# Fitting an antibody to the aromatic and polar surface of ArdR

The site on the bacterial antirestriction protein ArdR posed a mixed chemical problem. Tryptophan and tyrosine rings lay among charged side chains and backbone groups, so a binder had to cover greasy surfaces without stranding polar atoms. The starting binder was an antibody Fv, made of heavy chain (HC) and light chain (LC) variable domains.

Target sequence: MQFKKKIADEFRQNERPDLKGGVVVIFENEVSGWMNELRDPQHWEPGCVAIDENNKMWLAVGGNPYDGAMEWRKIPEARIARK

Starting sequences: VH: QVQLQESGPGLVKPSETLSLTCAVSGHSDIDGSLWGWIRQPPGRGLEWIGSILVDIIFPTNPSLKSRATISVDTSKNQFSLKLNSVTAADTAVYYCARALNRKDGLDYWGQGTLVTVSS VL: DIQLTQSPSFLSASVGDRVTIICRASQGIYIGLAWYQQKPGKAPKLLIYAASTLQSGVPSRFSGSGSGTEFTLTISSLQPEDFATYYCQQFQRSIYTFGQGTKVEIK

Co-folded model of the target and the binder:
């Protein structure tokens, strides 16, 4: 959770500061890409996480690694517990 | 059938920006396909530069240290490569290519254009 | 990123020989691998994608196999026109790396 936020922030700040909004897509611990909005789960393998500028996250689920995922499923914010 | 044509200057001075354009013609589904740039230094192997889908941006090869930018112009049915701060190590044949889907391989290639970086 | 290593880097064979080229990935890439043929002065030509699917118009003597980290390209009966350099490329992760190439010489 925190590790994926750090990866996304580094991509936005260092690699592509020109890209505003949208979602950074991460697979395991590497950036796979960026989309202007959350869409097209079939472009991403299951297990990808999309993260927006407000730190909302979605998990790519269903499908298979070749055809891509079937849907984006929101990751509940309650899992980002404090203390 | 899809046809790809690279264009741009064949000679670029060190420290300047290399700029190439790939014109896409024929069966032109530019916003549905993956468009890539590849280079090949003389006598050496193929090196992936990066790719683009319309409104989906992928990381470029880390070996290029964020010097490469790929863009698409759907109104002109073209996509482009800019490579900043070039050195002699950037001398290569540059290819543009298409994959119908991200996982299907590059089924159409341009003929390639040699770019020489020299004083 | 994912490194692809081809074996061998060079080979010399006779017309009619069975030739096998291996591509090994540093991480699992499922079936996201393509094979290309490149002749001197020409752009690469796609032979195989998705590890084993033959591209339209490619002779049936070419075949691909494998998944995960190890993949093979096989030419069942080498022809004179198969003199070329062969490359694998992975398409599973967004830096779509190539192998270093295998040069095939015909005796």
């Amino acid at each position: 959770m925190q590790f994926k936020k750090k990866i996304a922030d580094e991509f936005r700040q260092n690699e592509r500061p020109d890209l505003k909004g949208g979602v950074v897509v991460i697979f395991e611990n590497e950036v796979s890409g960026w989309m202007n909005e959350l869409r097209d789960p079939q472009h991403w393998e299951p297990g990808c996480v999309a993260i927006d500028e407000n730190n909302k996250m979605w998990l790519a689920v269903g499908g298979n690694p070749y055809d891509g995922a079937m849907e984006w499923r929101k990751i509940p914010e309650a899992r980002i517990a404090r203390k | 059938q899809v046809q790809l044509q690279e264009s741009g200057p064949g000679l670029v001075k060190p420290s300047e920006t290399l700029s190439l354009t790939c014109a896409v013609s024929g069966h032109s589904d530019i916003d549905g396909s993956l468009w890539g740039w590849i280079r090949q230094p003389p006598g050496r192997g193929l090196e992936w530069i990066g790719s683009i889908l319309v409104d989906i941006i992928f990381p470029t090869n880390p070996s290029l240290k964020s010097r490469a930018t790929i863009s698409v112009d759907t109104s002109k049915n073209q996509f482009s490569l800019k490579l900043n701060s070039v050195t002699a190590a950037d001398t290569a044949v540059y290819y543009c290519a298409r994959a119908l889907n991200r996982k299907d391989g590059l089924d159409y290639w341009g003929q390639g254009t040699l770019v020489t970086v020299s004083s | 990123d994912i490194q692809l290593t081809q074996s061998p880097s060079f080979l010399s064979a006779s017309v009619g020989d069975r030739v096998t080229i291996i591509c090994r990935a540093s991480q699992g890439i499922y079936i996201g691998l393509a094979w290309y043929q490149q002749k001197p002065g020409k752009a690469p030509k796609l032979l195989i994608y998705a590890a084993s699917t033959l591209q339209s118009g490619v002779p049936s003597r070419f075949s691909g196999s494998g998944s995960g980290t190890e993949f093979t390209l096989t030419i069942s009966s080498l022809q004179p026109e198969d003199f070329a350099t062969y490359y694998c490329q992975q398409f599973q992760r967004s830096i779509y790396t190539f192998g270093q190439g295998t040069k095939v010489e015909i005796k």

All structures and outcomes here were predicted by computation, and none was measured in the laboratory. Numbering runs sequentially along each chain instead of following an antibody scheme. Binder residues are marked HC or LC, and unmarked residues belong to ArdR.

Initially, the second HC binding loop lay along Val31 through Asn36 and reached Trp44, while the third HC loop and the LC loops gathered around His43, Glu45, Pro65 and Tyr66. Each design was made from, and compared with, the best one so far, called the baseline.

## Design 1

With HC R102A and LC S94I, computed binding went down. HC Arg102, in the third loop, had rested against His43 and hydrogen bonded to its backbone, and alanine did neither. LC Ile94 touched Ser32 just as serine had, making the lost arginine the likelier cause.

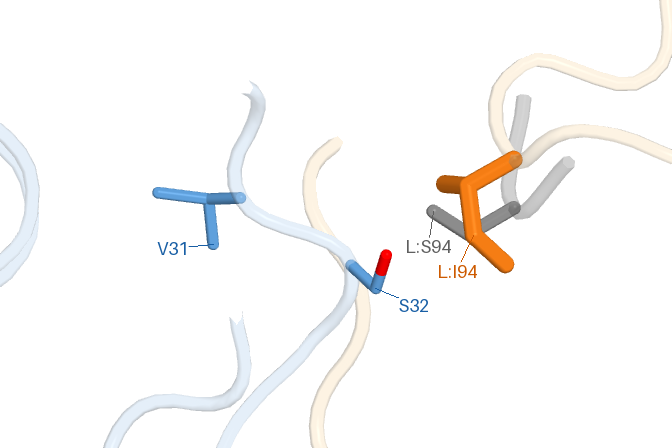
LC S94I is shown near Val31 and Ser32, with the old side chain gray, the new one orange and target residues blue. Dashes in these pictures mark polar contacts in a single prediction; the text counts only contacts that most of the models share.

## Design 2

LC Y30G and LC S94D also lowered computed binding. Glycine removed a first-loop ring that had covered Pro65 and Tyr66, while aspartate only grazed Ser32 and Trp44. The hydrogen bond from HC Asp104 to Tyr66 vanished too, suggesting a loosened grip on that target loop.

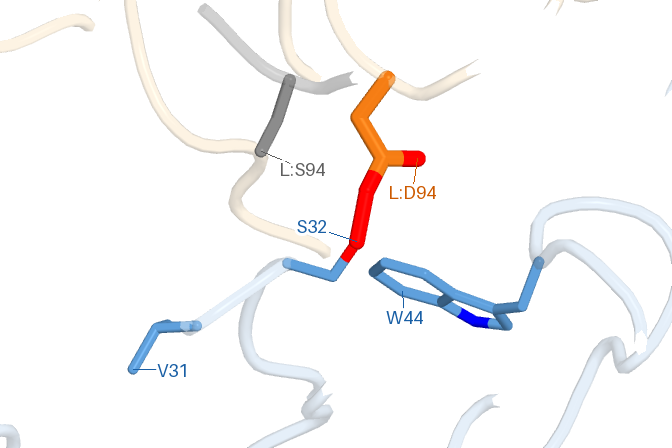
LC S94D is shown with Val31, Ser32 and Trp44.

## Design 3

Combining HC L53I, HC F58V and LC Y30H sent computed binding sharply down. The complex could not be modelled reliably, so the new contacts were unknown. Shrinking both the HC ring against Trp44 and the LC ring against Pro65 and Tyr66 may have removed too much nonpolar surface.

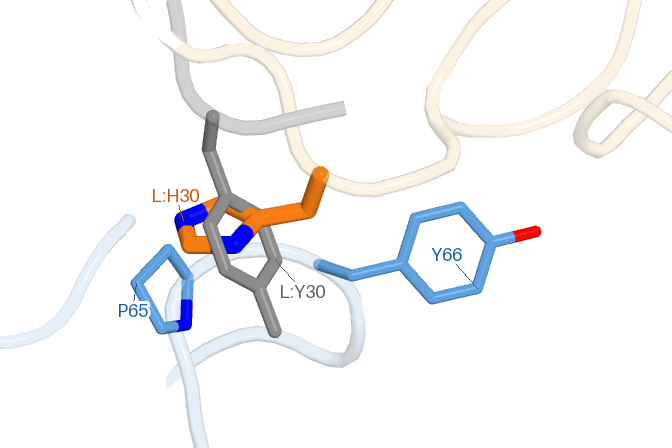
LC Y30H is shown with Pro65 and Tyr66.

## Design 4

HC I57L with LC R93Y produced a steep fall in computed binding. Leucine preserved the contacts with Leu19 and Trp34, including the backbone hydrogen bond. Neutral tyrosine, however, could not replace the salt bridge from LC Arg93 to Glu45, and the neighboring LC Gln92 lost its hydrogen bond to that glutamate. Lost charge pairing was a plausible explanation.

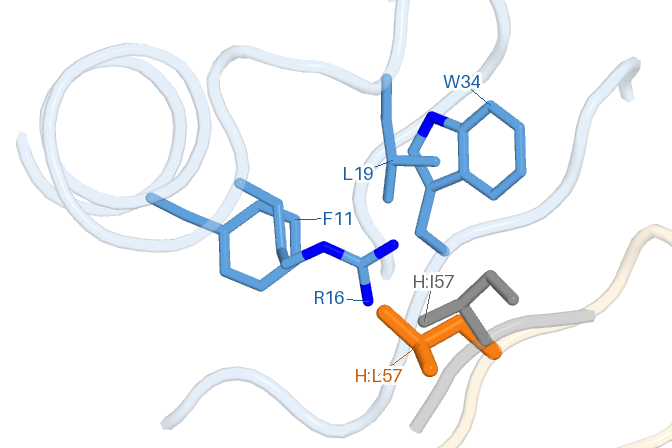
HC I57L is shown among Phe11, Arg16, Leu19 and Trp34.

## Design 5

Computed binding went up with HC L53I and LC I31K, and this design became the baseline. HC Ile53 settled against His43, which leucine had only brushed, and LC Lys31 maintained contact with Tyr66. Elsewhere, HC Lys103 formed a salt bridge with Asp67, HC Val54 gained a backbone hydrogen bond to Arg39, and LC Tyr30 reached Asn64. These gains apparently outweighed lost hydrogen bonds to Glu45, Pro65 and Tyr66.

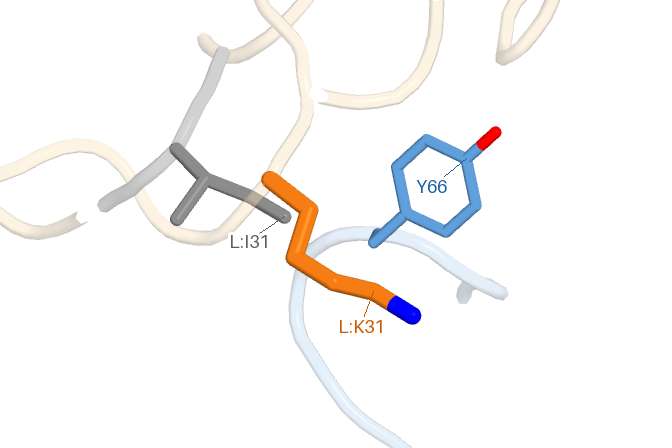
LC I31K is shown beside Tyr66.

## Design 6

HC I57V and LC Q92L raised computed binding again, and both were carried forward. Valine, though smaller, retained the packing against Leu19 and Trp34 and the backbone bond. LC Gln92 had by then been touching only Pro65, whereas leucine reached Tyr66 as well. A nonpolar side chain probably suited these two rings, although neither mutation was tested alone.

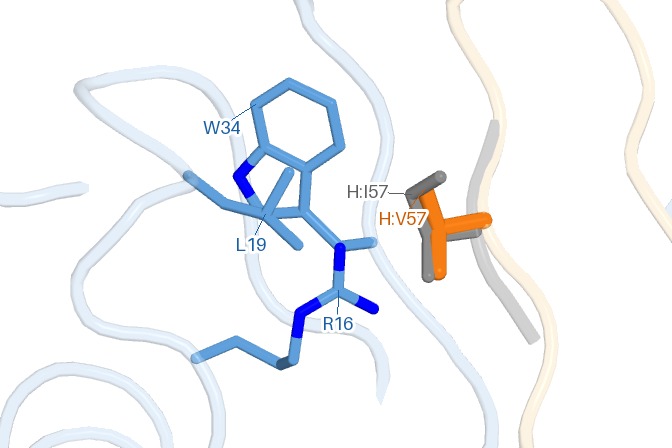
HC I57V is shown with Arg16, Leu19 and Trp34.

## Design 7

After HC V57P, LC K31Y and LC G32A, computed binding dropped far below the baseline. Proline still touched Leu19 and Trp34, but it has no amide hydrogen to donate, and the backbone bond to Trp34 disappeared. Both new LC residues contacted Tyr66, while LC Tyr30 and LC Leu92 lost their hold on it. Either disturbance could have been costly.

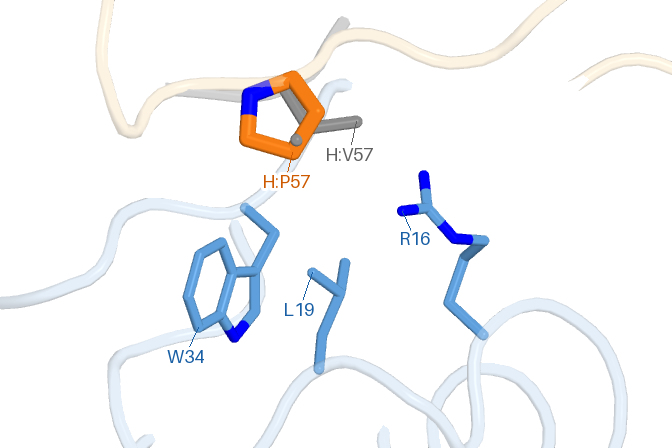
HC V57P is shown with Arg16, Leu19 and Trp34.

## Design 8

HC F58Y, HC K103R and LC R93H together brought computed binding down heavily. HC Tyr58 stayed against Trp44, but two salt bridges were lost. HC Arg103 failed to pair with Asp67 despite its positive charge, and LC His93, usually neutral, offered Glu45 only a hydrogen bond. Charge and geometry both seemed to matter.

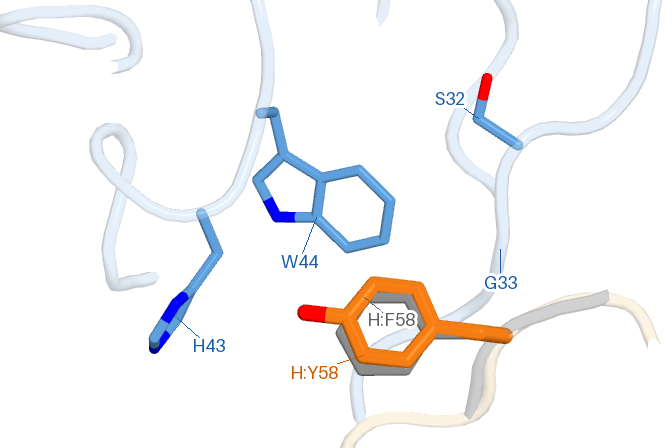
HC F58Y is shown with Ser32, Gly33, His43 and Trp44.

## Design 9

A large decline in computed binding followed HC D55Q, HC I56L and LC L92Y. HC Gln55 kept the backbone bond to Asn36 and added one to Arg39, and LC Tyr92 still covered Pro65 and Tyr66. HC Ile56 had nestled among Met35, Arg39, His43 and Trp44, but leucine missed Trp44. The different branching of the two isomers may have spoiled the fit.

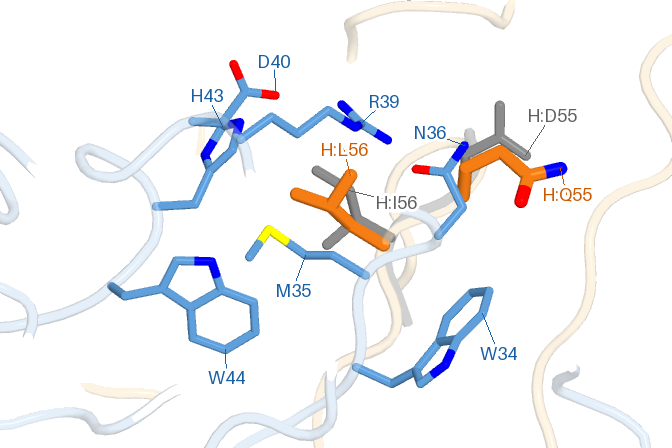
HC I56L and HC D55Q are shown with Trp34, Met35, Asn36, Arg39, Asp40, His43 and Trp44.

## Design 10

HC P59F and LC A50V drove computed binding far down. Replacing proline allowed a backbone hydrogen bond to Ser32, while LC Val50, like alanine, scarcely reached Tyr66. However, packing was lost between HC Val57 and Trp34, HC Ile56 and His43, and LC Lys31 and Tyr66. The bulky phenylalanine may have displaced its own loop.

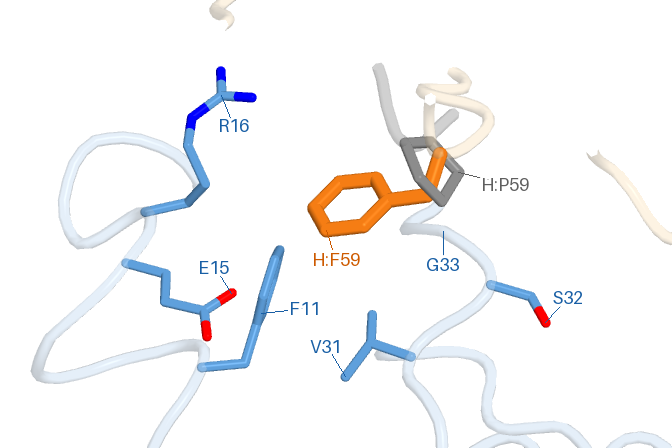
HC P59F is shown with Phe11, Glu15, Arg16, Val31, Ser32 and Gly33.

## Design 11

With HC D55T, HC R102V and LC L92E, computed binding went down substantially. Threonine touched Arg39 but lost the backbone bond to Asn36. Valine stayed against His43 without arginine's hydrogen bonds to the backbone of His43, Pro65 and Tyr66. LC Glu92 placed a negative charge near Glu45, probably causing repulsion, and HC Lys103 switched from Asp67 to Glu45.

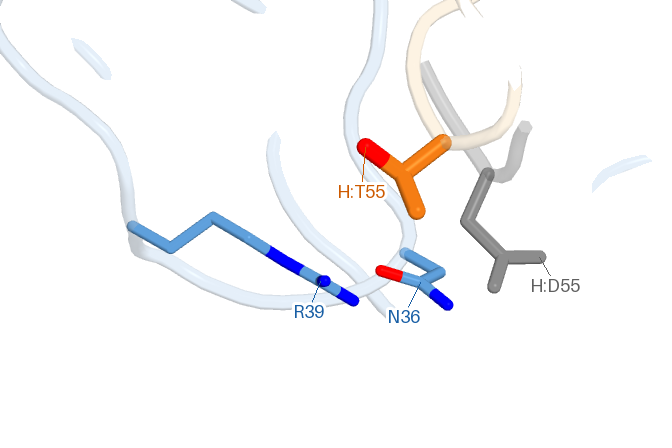
HC D55T is shown with Asn36 and Arg39.

## Design 12

Pairing HC I56L with HC R102H cut computed binding severely. Leucine again missed Trp44, and this time Arg39 as well, strengthening the case for isoleucine. Histidine touched His43 and bonded to the backbone of Gln42, but lost arginine's hydrogen bonds, so the blame could not be assigned to one mutation.

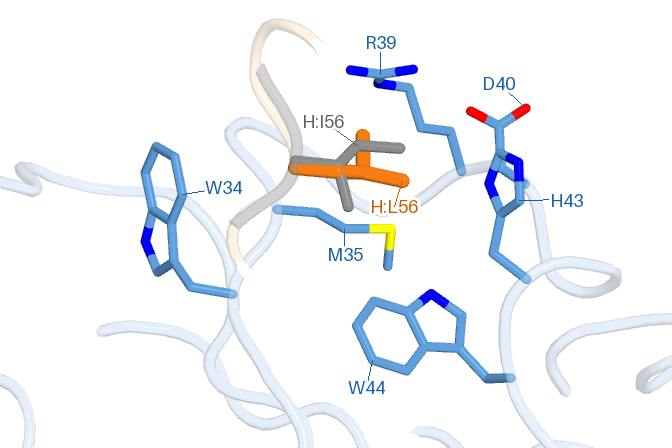
HC I56L is shown with Trp34, Met35, Arg39, Asp40, His43 and Trp44.

## Design 13

Computed binding fell a long way with HC F58Y and LC R93Y. The HC ring remained against Trp44, and LC Tyr93 touched Glu45 and Pro65 without forming a salt bridge. This again pointed to the value of LC Arg93, although a penalty for the added HC hydroxyl could not be excluded.

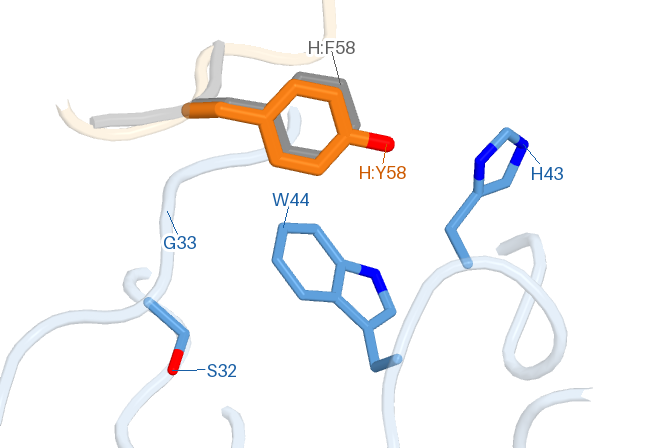
HC F58Y is shown with Ser32, Gly33, His43 and Trp44.

## Design 14

HC G105A, LC G32A and LC S94A left computed binding essentially unchanged, and the baseline was kept. LC Ala32 pressed more closely on Tyr66 than glycine had, while the other two alanines made no lasting target contact. HC Lys103 exchanged its Asp67 salt bridge for a hydrogen bond to the Pro65 backbone, so gains and losses may have cancelled.

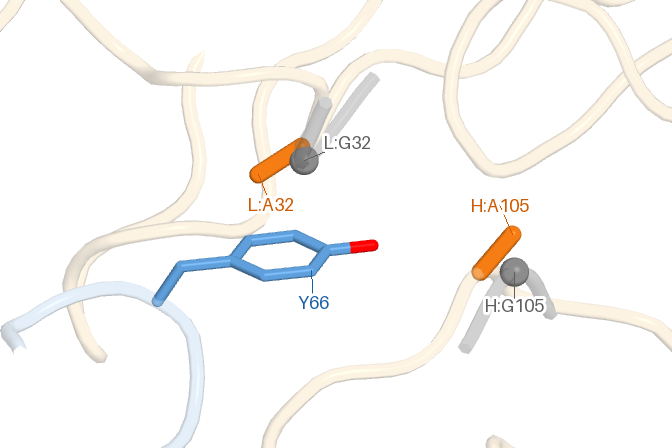
LC G32A and HC G105A are shown with Tyr66.

## Design 15

HC D55G, HC P59S and LC F91Y moved computed binding up, giving a new baseline. Glycine preserved the backbone bond to Asn36, and LC Tyr91, like phenylalanine, had no persistent target contact. The clearest gain was at HC Ser59. Where proline had merely rested on Ser32, serine hydrogen bonded to the backbone of Val31 and Ser32 and paired its own backbone with Ser32. A small polar residue appeared well matched to this strand.

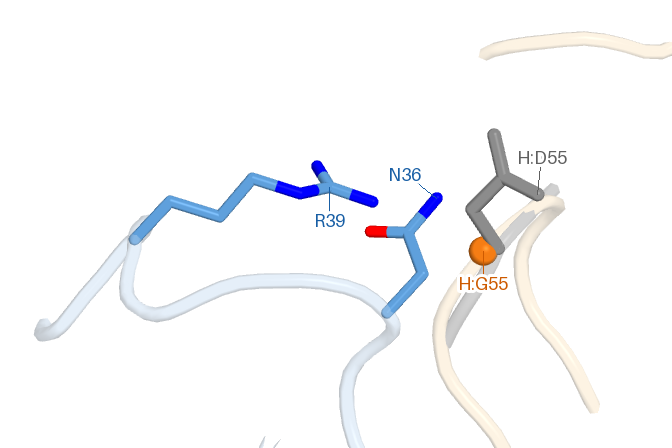
HC D55G is shown with Asn36 and Arg39.

## Design 16

HC G55L, LC Y30L and LC R93A caused computed binding to plunge. No trustworthy binding arrangement emerged, leaving the cause uncertain. The mutations added bulk beside Asn36, removed the ring covering Asn64, Pro65 and Tyr66, and deleted the charge that had paired with Glu45.

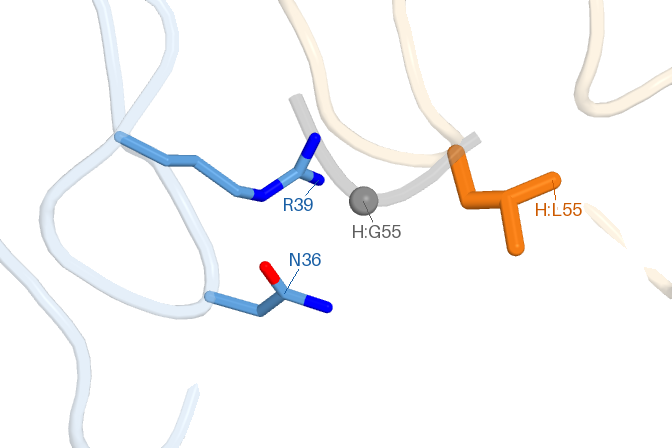
HC G55L, laid onto the baseline's pose, is shown with Asn36 and Arg39.

## Design 17

With HC I53A and HC V57F, computed binding went down. Alanine gave up a by then marginal contact with His43. Phenylalanine kept valine's interactions and also reached Phe11 and Arg16, while LC Arg93 packed less closely against Glu45. These contacts did not clearly explain the decline.

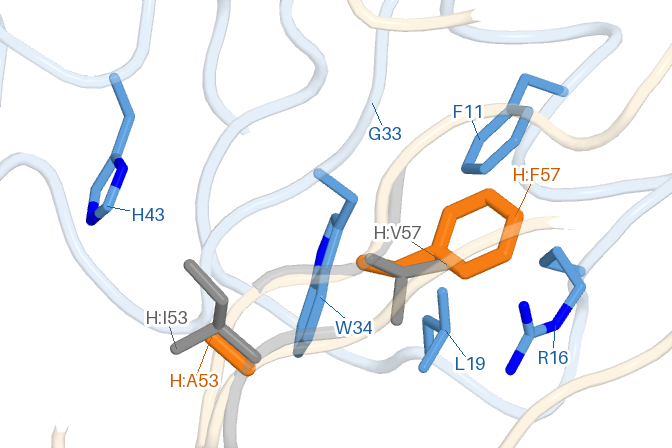
HC V57F and HC I53A are shown with Phe11, Arg16, Leu19, Gly33, Trp34 and His43.

## What the target favored

Design 15 was the best overall, with a confidently modelled interface and computed binding far above that of the starting antibody. It carried HC L53I, D55G, I57V and P59S, together with LC I31K, F91Y and Q92L.

Final sequences: VH: QVQLQESGPGLVKPSETLSLTCAVSGHSDIDGSLWGWIRQPPGRGLEWIGSIIVGIVFSTNPSLKSRATISVDTSKNQFSLKLNSVTAADTAVYYCARALNRKDGLDYWGQGTLVTVSS VL: DIQLTQSPSFLSASVGDRVTIICRASQGIYKGLAWYQQKPGKAPKLLIYAASTLQSGVPSRFSGSGSGTEFTLTISSLQPEDFATYYCQQYLRSIYTFGQGTKVEIK

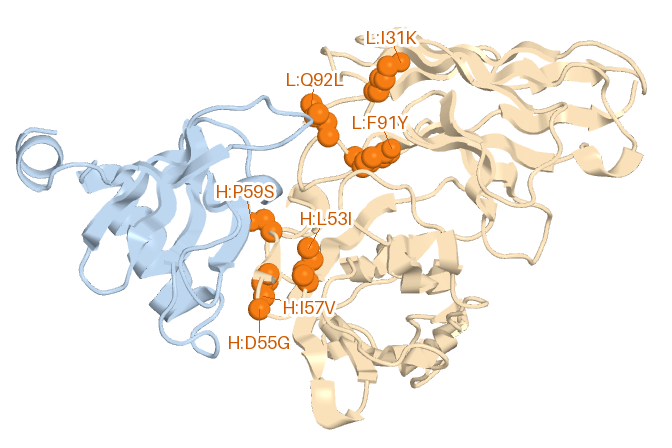
The whole final complex is shown with ArdR pale blue, the binder pale orange and side chains that differ from the start as orange spheres.

Because mutations came in groups, individual preferences remained inferences. The predictions favored a second HC loop that bonded to the target's backbone, with HC Gly55 at Asn36, a compact HC Val57 at Trp34 and a small, polar HC Ser59 at Val31 and Ser32. Nonpolar HC Ile56 and HC Phe58 covered Trp44, while HC Arg102 lay against His43. Around Pro65 and Tyr66, they favored aromatic LC Tyr30, aliphatic LC Leu92 and the long chain of LC Lys31. Positive charges completed the interface, with LC Arg93 at Glu45 and HC Lys103 at Asp67.

The predictions disfavored designs that removed LC Arg93, shortened HC Arg102, shrank LC Tyr30 or put an acid near Glu45. They also argued against leucine at HC 56, proline at HC 57, and bulky rings at HC 57 or HC 59.